The binder, a nanobody, covers a patch of strands and adjoining loops on replication protein RepA from Candidatus Aenigmatarchaeota archaeon, a surface that mixes charged and hydrophobic side chains.

Target sequence: MAQERLIKRRLPSKEKSIVDIQPETDVRVRLMGTVIDTTPNSIIIDDGTGKTEVYFGEEQNITNGQLVRIITRILPLIDGFECRGEAIQVLDGFDLDLYKKARKIIKNF

Starting nanobody: QVQLQESGGGLVQPGGSLRLSCAASGDISRLKSEGWYRQSPGKQRELVATIYRGRTIDHVYSVKGRFTISRENAKNAWYLQMNSLKPEDTGVYYCHAITRGNGQSWGQGTQVTVSS

Backbone model:
Amino acid sequence: MAQERLIKRRLPSKEKSIVDIQPETDVRVRLMGTVIDTTPNSIIIDDGTGKTEVYFGEEQNITNGQLVRIITRILPLIDGFECRGEAIQVLDGFDLDLYKKARKIIKNF
Amino acid sequence: QVQLQESGGGLVQPGGSLRLSCAASGDISRLKSEGWYRQSPGKQRELVATIYRGRTIDHVYSVKGRFTISRENAKNAWYLQMNSLKPEDTGVYYCHAITRGNGQSWGQGTQVTVSS
């Protein structure tokens, strides 16, 4: 229990689906999703399991519809969490459906 | 906790229309987002339309201009109006909500089949 929790907290950039974010143990995660909207200080992404807003300290040069990978800190709140973005990468030409299928095969062995 | 239940799915001919409803119950006073997703056979679930912090986002490329999301606050419900339906719109449609604390809630899904 404690050992498993420490391992998860010590993996600062773990790939996660939005629905699987665990604010009590996740410190930093890597999300992949489609940009559905932007504001001057945030990007809203959707990965099919959920949607989340990721805040950045400055406007990112990102357009709606782009597939992105975001490294974000997870800041716990009383009734949830906030995503504070640290890095963003546009994944031009990336086939997310194929990637997820390939990951399922690899996880089986 | 927010609980969601879809209705209004069914069989419709190409070019037809359907209106899906999502009824919400529980702690719905502070929803951050309401939405609709769909999943076609063999594909990943994709966002169709959403209202996020009161702003409508319904620009999924394949359905742009044909589907409209709306919310009725007095009934704690939101809707997906689907016009000019095509066979590729066939799939299971899910309503989705986000609470202010980023909690994600999903309905059980309703089947939409567009076939002649």
């Amino acid at each position: 229990m404690a050992q498993e929790r420490l391992i998860k907290r010590r993996l600062p950039s773990k790939e996660k689906s939005i629905v699987d974010i665990q604010p009590e143990t996740d410190v930093r995660v890597r999300l992949m999703g489609t940009v559905i909207d932007t504001t001057p200080n945030s990007i809203i992404i959707d990965d099919g399991t959920g949607k989340t807003e990721v805040y950045f300290g400055e406007e990112q040069n990102i357009t709606n519809g782009q597939l992105v990978r975001i490294i974000t800190r997870i800041l716990p709140l009383i009734d949830g969490f906030e995503c504070r973005g640290e890095a963003i990468q546009v994944l031009d030409g990336f086939d997310l459906d194929l990637y997820k299928k390939a990951r399922k095969i690899i996880k089986n062995f | 906790q927010v609980q969601l239940q879809e209705s209004g799915g069914g069989l419709v001919q190409p070019g037809g229309s359907l209106r899906l409803s999502c009824a919400a119950s529980g702690d719905i006073s502070r929803l951050k987002s309401e939405g609709w997703y769909r999943q076609s056979p063999g594909k990943q679930r994709e966002l169709v339309a959403t209202i996020y912090r009161g702003r409508t986002i319904d620009h999924v490329y394949s359905v742009k201009g044909r589907f409209t999301i709306s919310r009725e606050n007095a009934k704690n419900a939101w809707y997906l109006q689907m016009n000019s339906l095509k066979p590729e719109d066939t799939g299971v449609y899910y309503c989705h909500a986000i609470t202010r604390g980023n909690g994600q809630s999903w309905g059980q899904g309703t089947q939409v089949t567009v076939s002649s």

Every structure here, and every verdict on whether binding rises, falls or holds, comes from computation rather than measurement. Residues are numbered sequentially along each chain, not by an antibody scheme, and belong to the binder unless marked as the target's. Each variant is built on the reference, the best design so far.

Problem: Thr50 hydrogen-bonds to target Lys51, and Gln104 to that lysine's backbone. Do Thr50 to Asp and Gln104 to Trp together weaken or strengthen the predicted grip?

Solution: They weaken it greatly, and the starting design remains the reference. The variant cannot be placed on the target with confidence, so its contacts are unknown and neither mutation can be singled out.

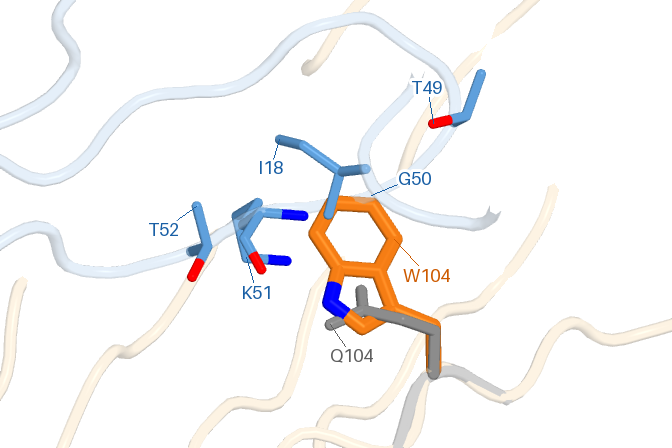
Gln104 to Trp, laid onto the earlier design's pose near target Thr49, Gly50 and Lys51, with the old side chain gray, the new one orange and target residues blue. Throughout, dashed lines are the polar contacts of just the one model drawn; the text follows the consensus of the predictions, so the two can differ.

Problem: Gly101, in CDR3, shares a backbone hydrogen bond with target Phe81. Does Gly101 to Pro compromise predicted binding?

Solution: Yes, it does. Proline rests against target Gly80, but the bond to Phe81 disappears, as do hydrogen bonds from Thr50, Asn102 and Gln104. Proline's rigid ring and lack of an amide hydrogen probably disrupt the backbone pairing.

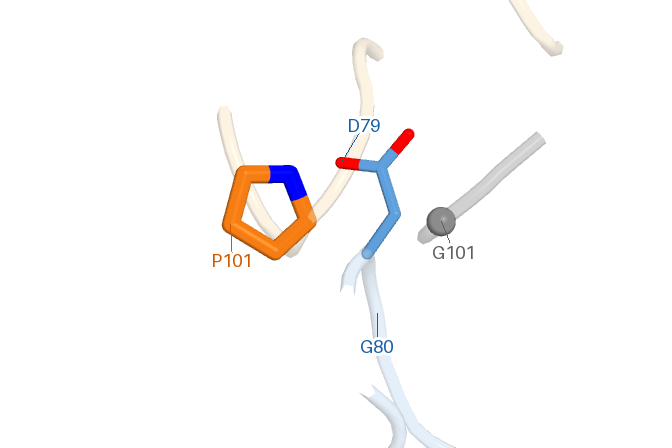
Gly101 to Pro beside target Asp79 and Gly80.

Problem: Ser33 and Gly35, in CDR1, only graze target Lys51. Rank Ser33 to Asp plus Gly35 to Pro against the reference: which is predicted to bind more strongly?

Solution: The reference, by a wide margin. No reliable binding arrangement emerges for the variant. Proline may distort the nanobody's strand, but the pair cannot be separated.

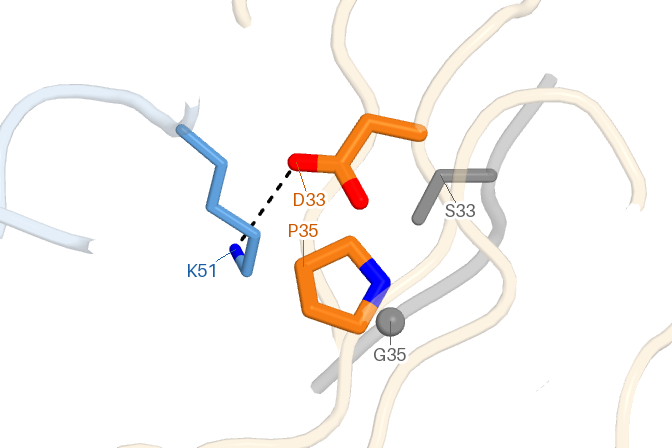
Ser33 to Asp and Gly35 to Pro near target Lys51.

Problem: Gly103, in CDR3, has no lasting contact with the target. Does Gly103 to Arg loosen or tighten the modelled grip?

Solution: It tightens it, and the variant becomes the reference. Arginine lies against target Pro23 and forms a salt bridge with target Glu24, although His59 loses a hydrogen bond. A long, positive side chain apparently reaches acidic groups that glycine cannot.

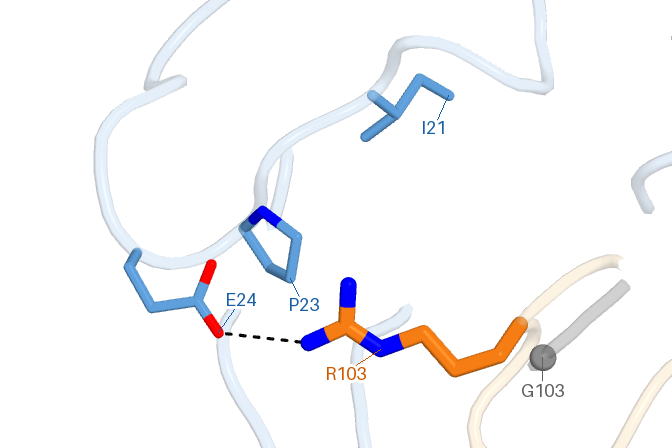
Gly103 to Arg with target Pro23 and Glu24.

Problem: Ile98, in CDR3, sits against target Lys51. Does Ile98 to Leu compromise computed binding?

Solution: No, it is an improvement, and Leu98 is carried forward. Leucine touches the same lysine while its neighbors adjust: Lys32 gains a salt bridge to target Glu53, and Tyr52 trades contact with target Lys51 for target Asp37. Moving the branch point away from the backbone may improve the fit.

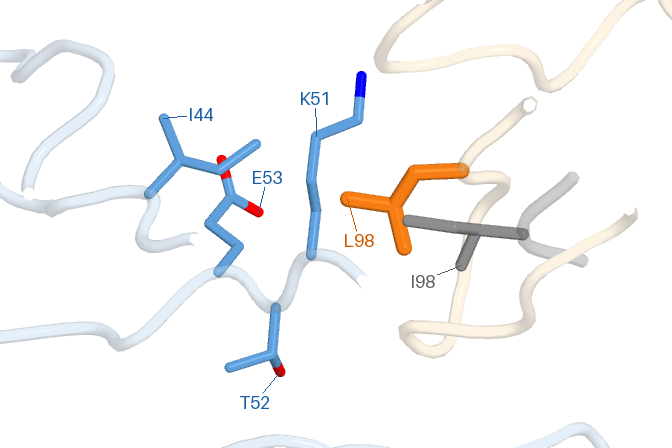
Ile98 to Leu near target Lys51, Thr52 and Glu53.

Problem: Gly35 brushes target Lys51, and Arg53, in CDR2, forms a salt bridge with target Glu53. Which should bind more strongly, the reference or a variant with Gly35 to Asp and Arg53 to Glu?

Solution: The reference is predicted to be stronger. Asp35 gains a salt bridge to target Lys51, but the binder's new Glu53 finds no steady partner, and Arg103 loses a bridge it has been making to target Asp79. Charge reversal beside an acidic patch is a plausible cause, though it is not tested alone.

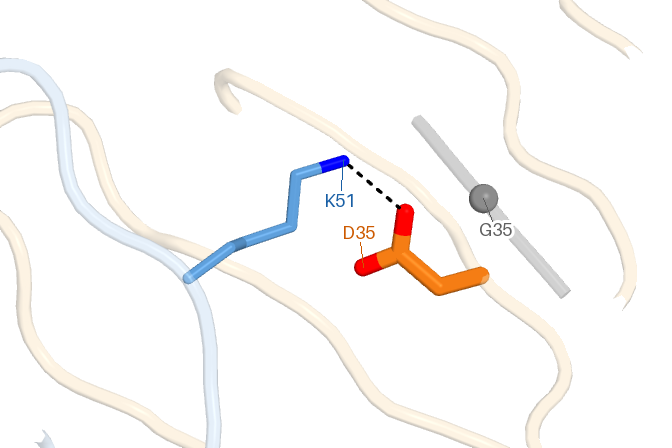
Gly35 to Asp beside target Lys51.

Problem: Arg100, in CDR3, makes only glancing contact with target Asp79. Does Arg100 to Lys weaken or strengthen the expected grip?

Solution: Neither; it is essentially unchanged, and Arg100 stays. Lysine keeps both the charge and the marginal contact, which probably leaves little to gain or lose.

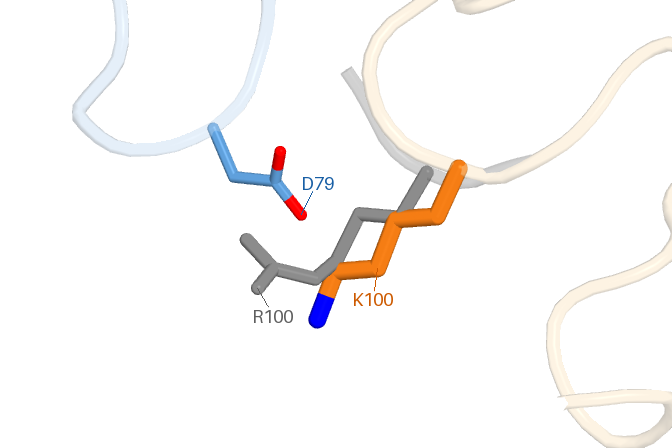
Arg100 to Lys near target Asp79.

Problem: Gly35 still scarcely reaches target Lys51. Does Gly35 to Asn, on its own, compromise predicted binding?

Solution: Yes, severely. Asparagine presses against the lysine and hydrogen-bonds to it, so the contacts do not explain the loss. Perhaps a side chain here brings a crowding or burial cost that a neutral amide cannot repay.

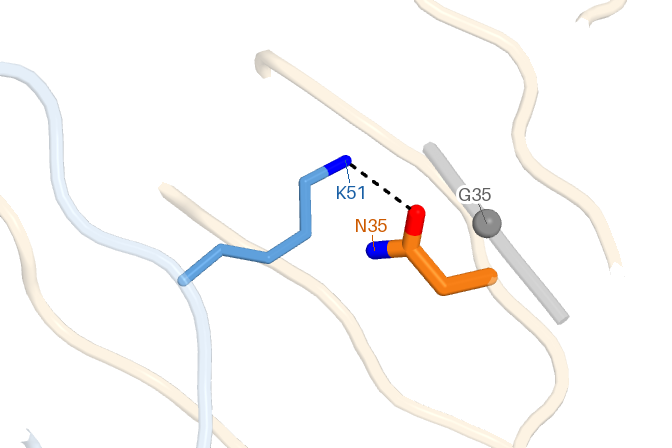
Gly35 to Asn beside target Lys51.

Problem: In CDR3, Thr99 has no steady target contact, while Gln104 touches target Gly50 and hydrogen-bonds to the backbone of target Lys51. How does Thr99 to Ser with Gln104 to Asn rank against the reference?

Solution: The variant appears stronger in the prediction, and both mutations are kept. Ser99 remains out of contact and Asn104 preserves glutamine's interactions, while Tyr37 and Asn102 each lose one. The contacts offer no clear reason for the gain, and neither mutation can claim it alone.

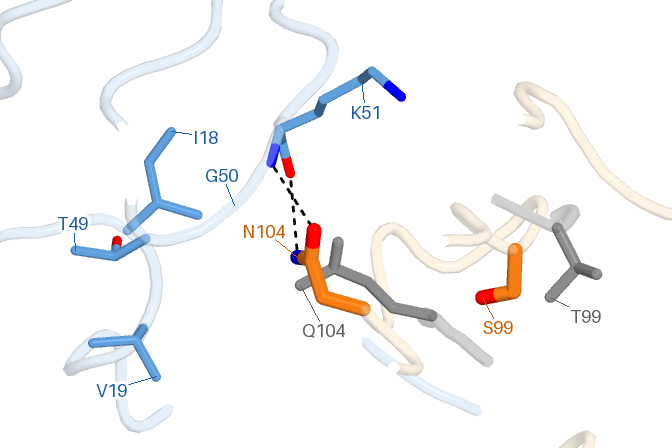
Gln104 to Asn and Thr99 to Ser near target Thr49, Gly50 and Lys51.

Problem: Lys32, in CDR1, forms a salt bridge with target Glu53. Tyr52, in CDR2, lies across target Asp37, Thr39, Ile44 and Glu53, hydrogen-bonding to target Ser42 and Glu53. Do Lys32 to Arg and Tyr52 to Ala weaken or strengthen the modelled grip?

Solution: They strengthen it, giving a new reference. Arg32 keeps the bridge, and Ala52 touches only target Asp37. Arg53 gains a salt bridge to that aspartate, and Glu34 a backbone hydrogen bond to target Lys51. Removing the ring may let the surrounding residues settle more favorably.

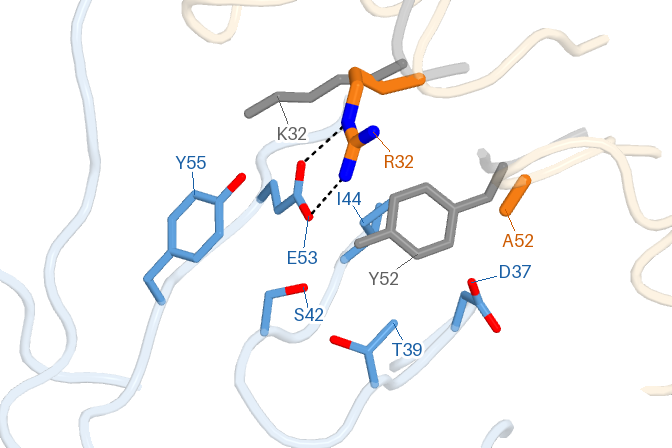
Tyr52 to Ala and Lys32 to Arg with target Asp37, Thr39, Ile44 and Glu53.

Problem: Thr50, in CDR2, touches target Ile36 and hydrogen-bonds to target Lys51. Does Thr50 to Ser compromise expected binding?

Solution: No, it matches the reference, which is retained. Serine keeps the hydrogen bond and gives up the Ile36 contact, suggesting that threonine's methyl group adds little.

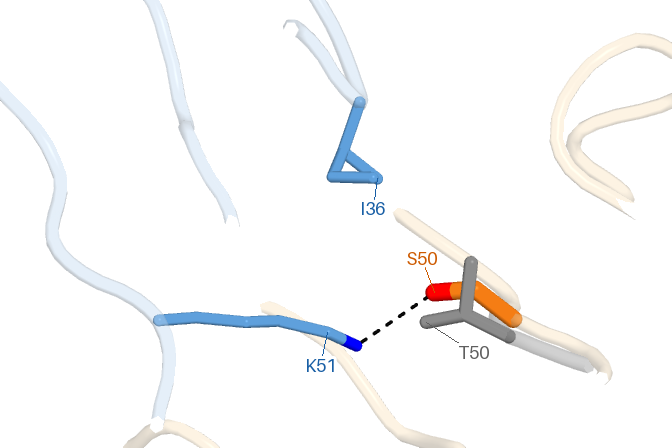
Thr50 to Ser with target Ile36 and Lys51.

Problem: Arg32 pairs its charge with target Glu53. Rank Arg32 to Lys against the reference: which is predicted to bind more strongly?

Solution: Neither; they look equivalent, and Arg32 stays. Lysine forms the same salt bridge. Because this undoes half of the earlier pair at no evident cost, Tyr52 to Ala is the likely source of that gain.

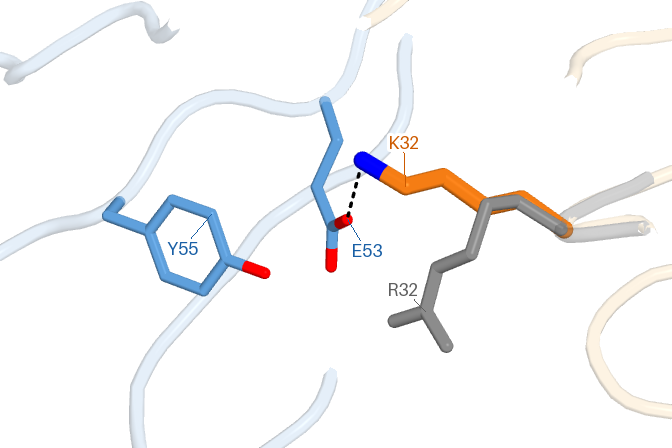
Arg32 to Lys near target Glu53 and Tyr55.

Problem: Leu98 nestles against target Lys51 and Thr52. Does Leu98 to Tyr loosen or tighten the computed grip?

Solution: It loosens it. Tyrosine keeps both contacts and adds a hydrogen bond to the backbone of target Glu53, but Glu34, Arg53 and Val60 each lose a contact. The larger ring probably nudges the rest of the interface out of position.

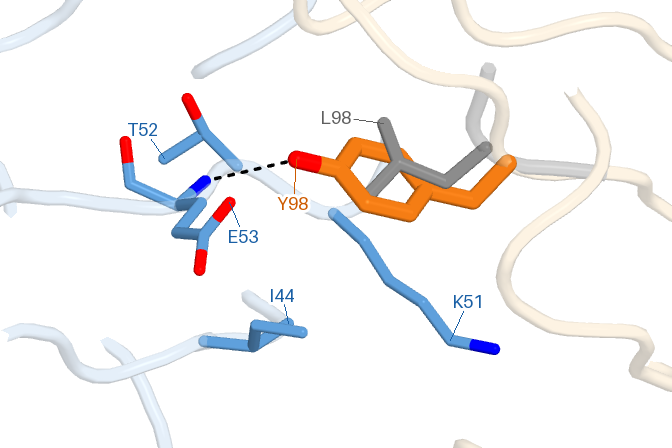
Leu98 to Tyr with target Lys51, Thr52 and Glu53.

Problem: Ala52 touches target Asp37, and Asn104 hydrogen-bonds to the backbone of target Lys51. Do Ala52 to Tyr and Asn104 to Gly compromise predicted binding?

Solution: Yes, heavily. Tyrosine recovers its broad set of contacts, but Arg53 loses its hold on target Asp37 and Thr39, and Gly104 makes no steady contact. The ring may displace Arg53, and the missing hydrogen bond at 104 may add to the cost; their shares are unknown.

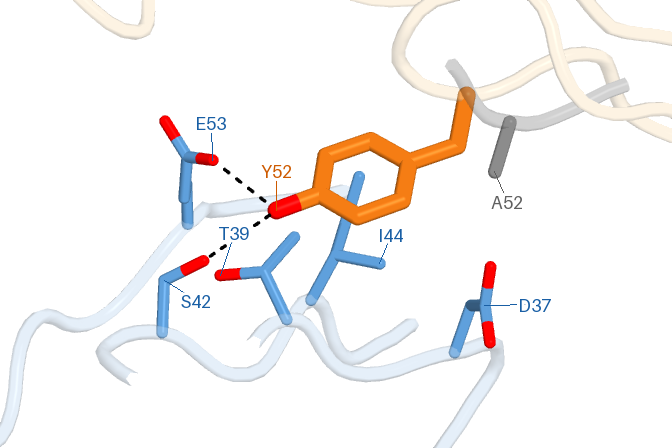
Ala52 to Tyr with target Asp37, Thr39, Ser42, Ile44 and Glu53.

Problem: Gly35 skims target Lys51, and Gly101 pairs backbones with target Phe81. Which is expected to bind more strongly, the reference or a variant with Gly35 to Asp and Gly101 to Val?

Solution: They come out about even, so both glycines stay. Asp35 again forms a salt bridge with target Lys51. Valine, unlike proline, preserves the Phe81 bond, and it contacts target Leu77, Asp79 and Gly80. Aspartate's charge may offset the cost suspected for asparagine, or valine may be compensating for it.

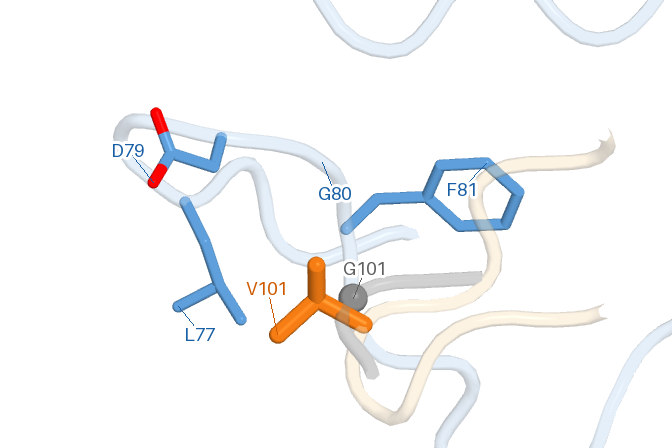
Gly101 to Val with target Leu77, Asp79, Gly80 and Phe81.

Problem: Arg32 has its salt bridge to target Glu53. Does Arg32 to Thr weaken or strengthen the predicted grip?

Solution: Neither, and the reference stands. Threonine only grazes target Ile44 and Glu53, so the bridge appears dispensable, perhaps because pairing the charges barely repays the cost of shedding their water.

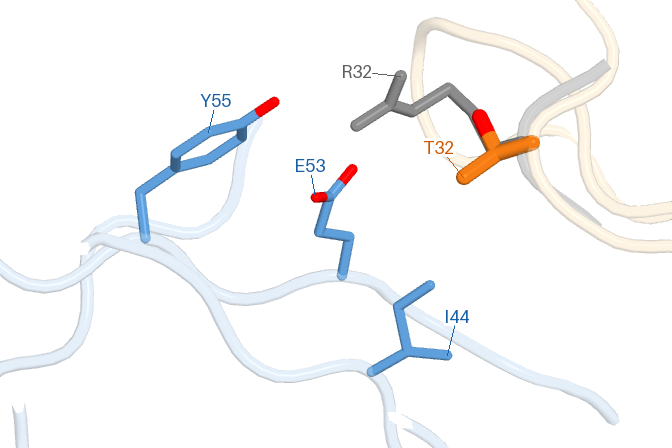
Arg32 to Thr near target Ile44 and Glu53.

Problem: Asn104 hydrogen-bonds to the backbone of target Lys51. Does Asn104 to Asp compromise modelled binding?

Solution: Yes, it does. Aspartate loses the bond and hardly touches the lysine. The two side chains are similar in shape, but only asparagine can donate a hydrogen bond, so the partner is probably a backbone carbonyl.

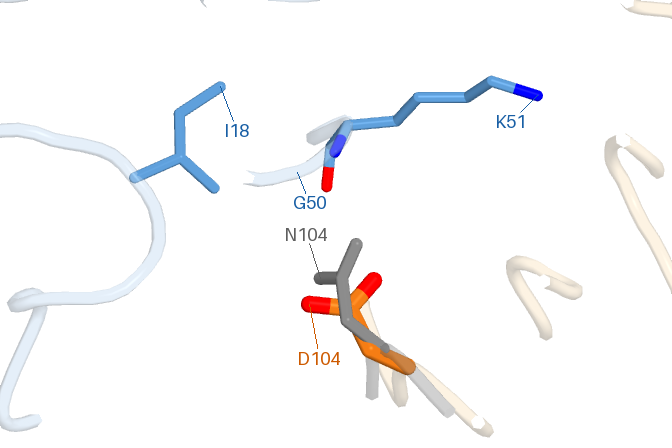
Asn104 to Asp near target Gly50 and Lys51.

The best design overall carries Lys32 to Arg, Tyr52 to Ala, Ile98 to Leu, Thr99 to Ser, Gly103 to Arg and Gln104 to Asn. It is predicted to bind far more strongly than the start, with a confidently modelled interface.

Final nanobody: QVQLQESGGGLVQPGGSLRLSCAASGDISRLRSEGWYRQSPGKQRELVATIARGRTIDHVYSVKGRFTISRENAKNAWYLQMNSLKPEDTGVYYCHALSRGNRNSWGQGTQVTVSS

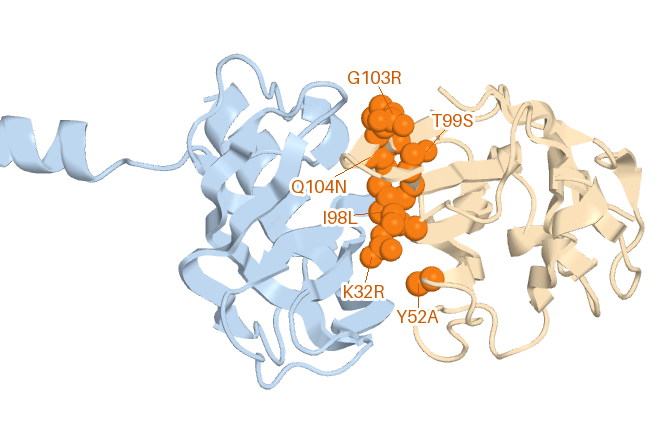
The whole final complex, with the target pale blue, the binder pale orange and the side chains that differ from the start as orange spheres.

The predictions favor a binder built around target Lys51, with leucine at 98 against it, a small hydroxyl-bearing residue at 50 bonding to it, and an amide at 104, probably donating to its backbone. Tyr37, Leu47, Ile57 and Trp106, never varied here, cover target Ile36, Asp46 and Thr49. Position 101 should keep its backbone pairing with target Phe81.

They also favor positive charge facing the target's acidic residues: Arg53 and Arg55 meet target Asp37, and Arg103 ends up paired with target Asp79. A small residue at 52 seems to leave Arg53 room. Position 32 accepts arginine, lysine or threonine, and position 100 either arginine or lysine.

The predictions disfavor proline at 101, tyrosine at 98, aspartate at 104 and asparagine at 35, where glycine is the safest choice. Tyrosine at 52 and glutamate at 53 are also suspect, though both are tested only alongside other mutations. On this surface, an added contact seems to help only when the surrounding fit can accommodate it.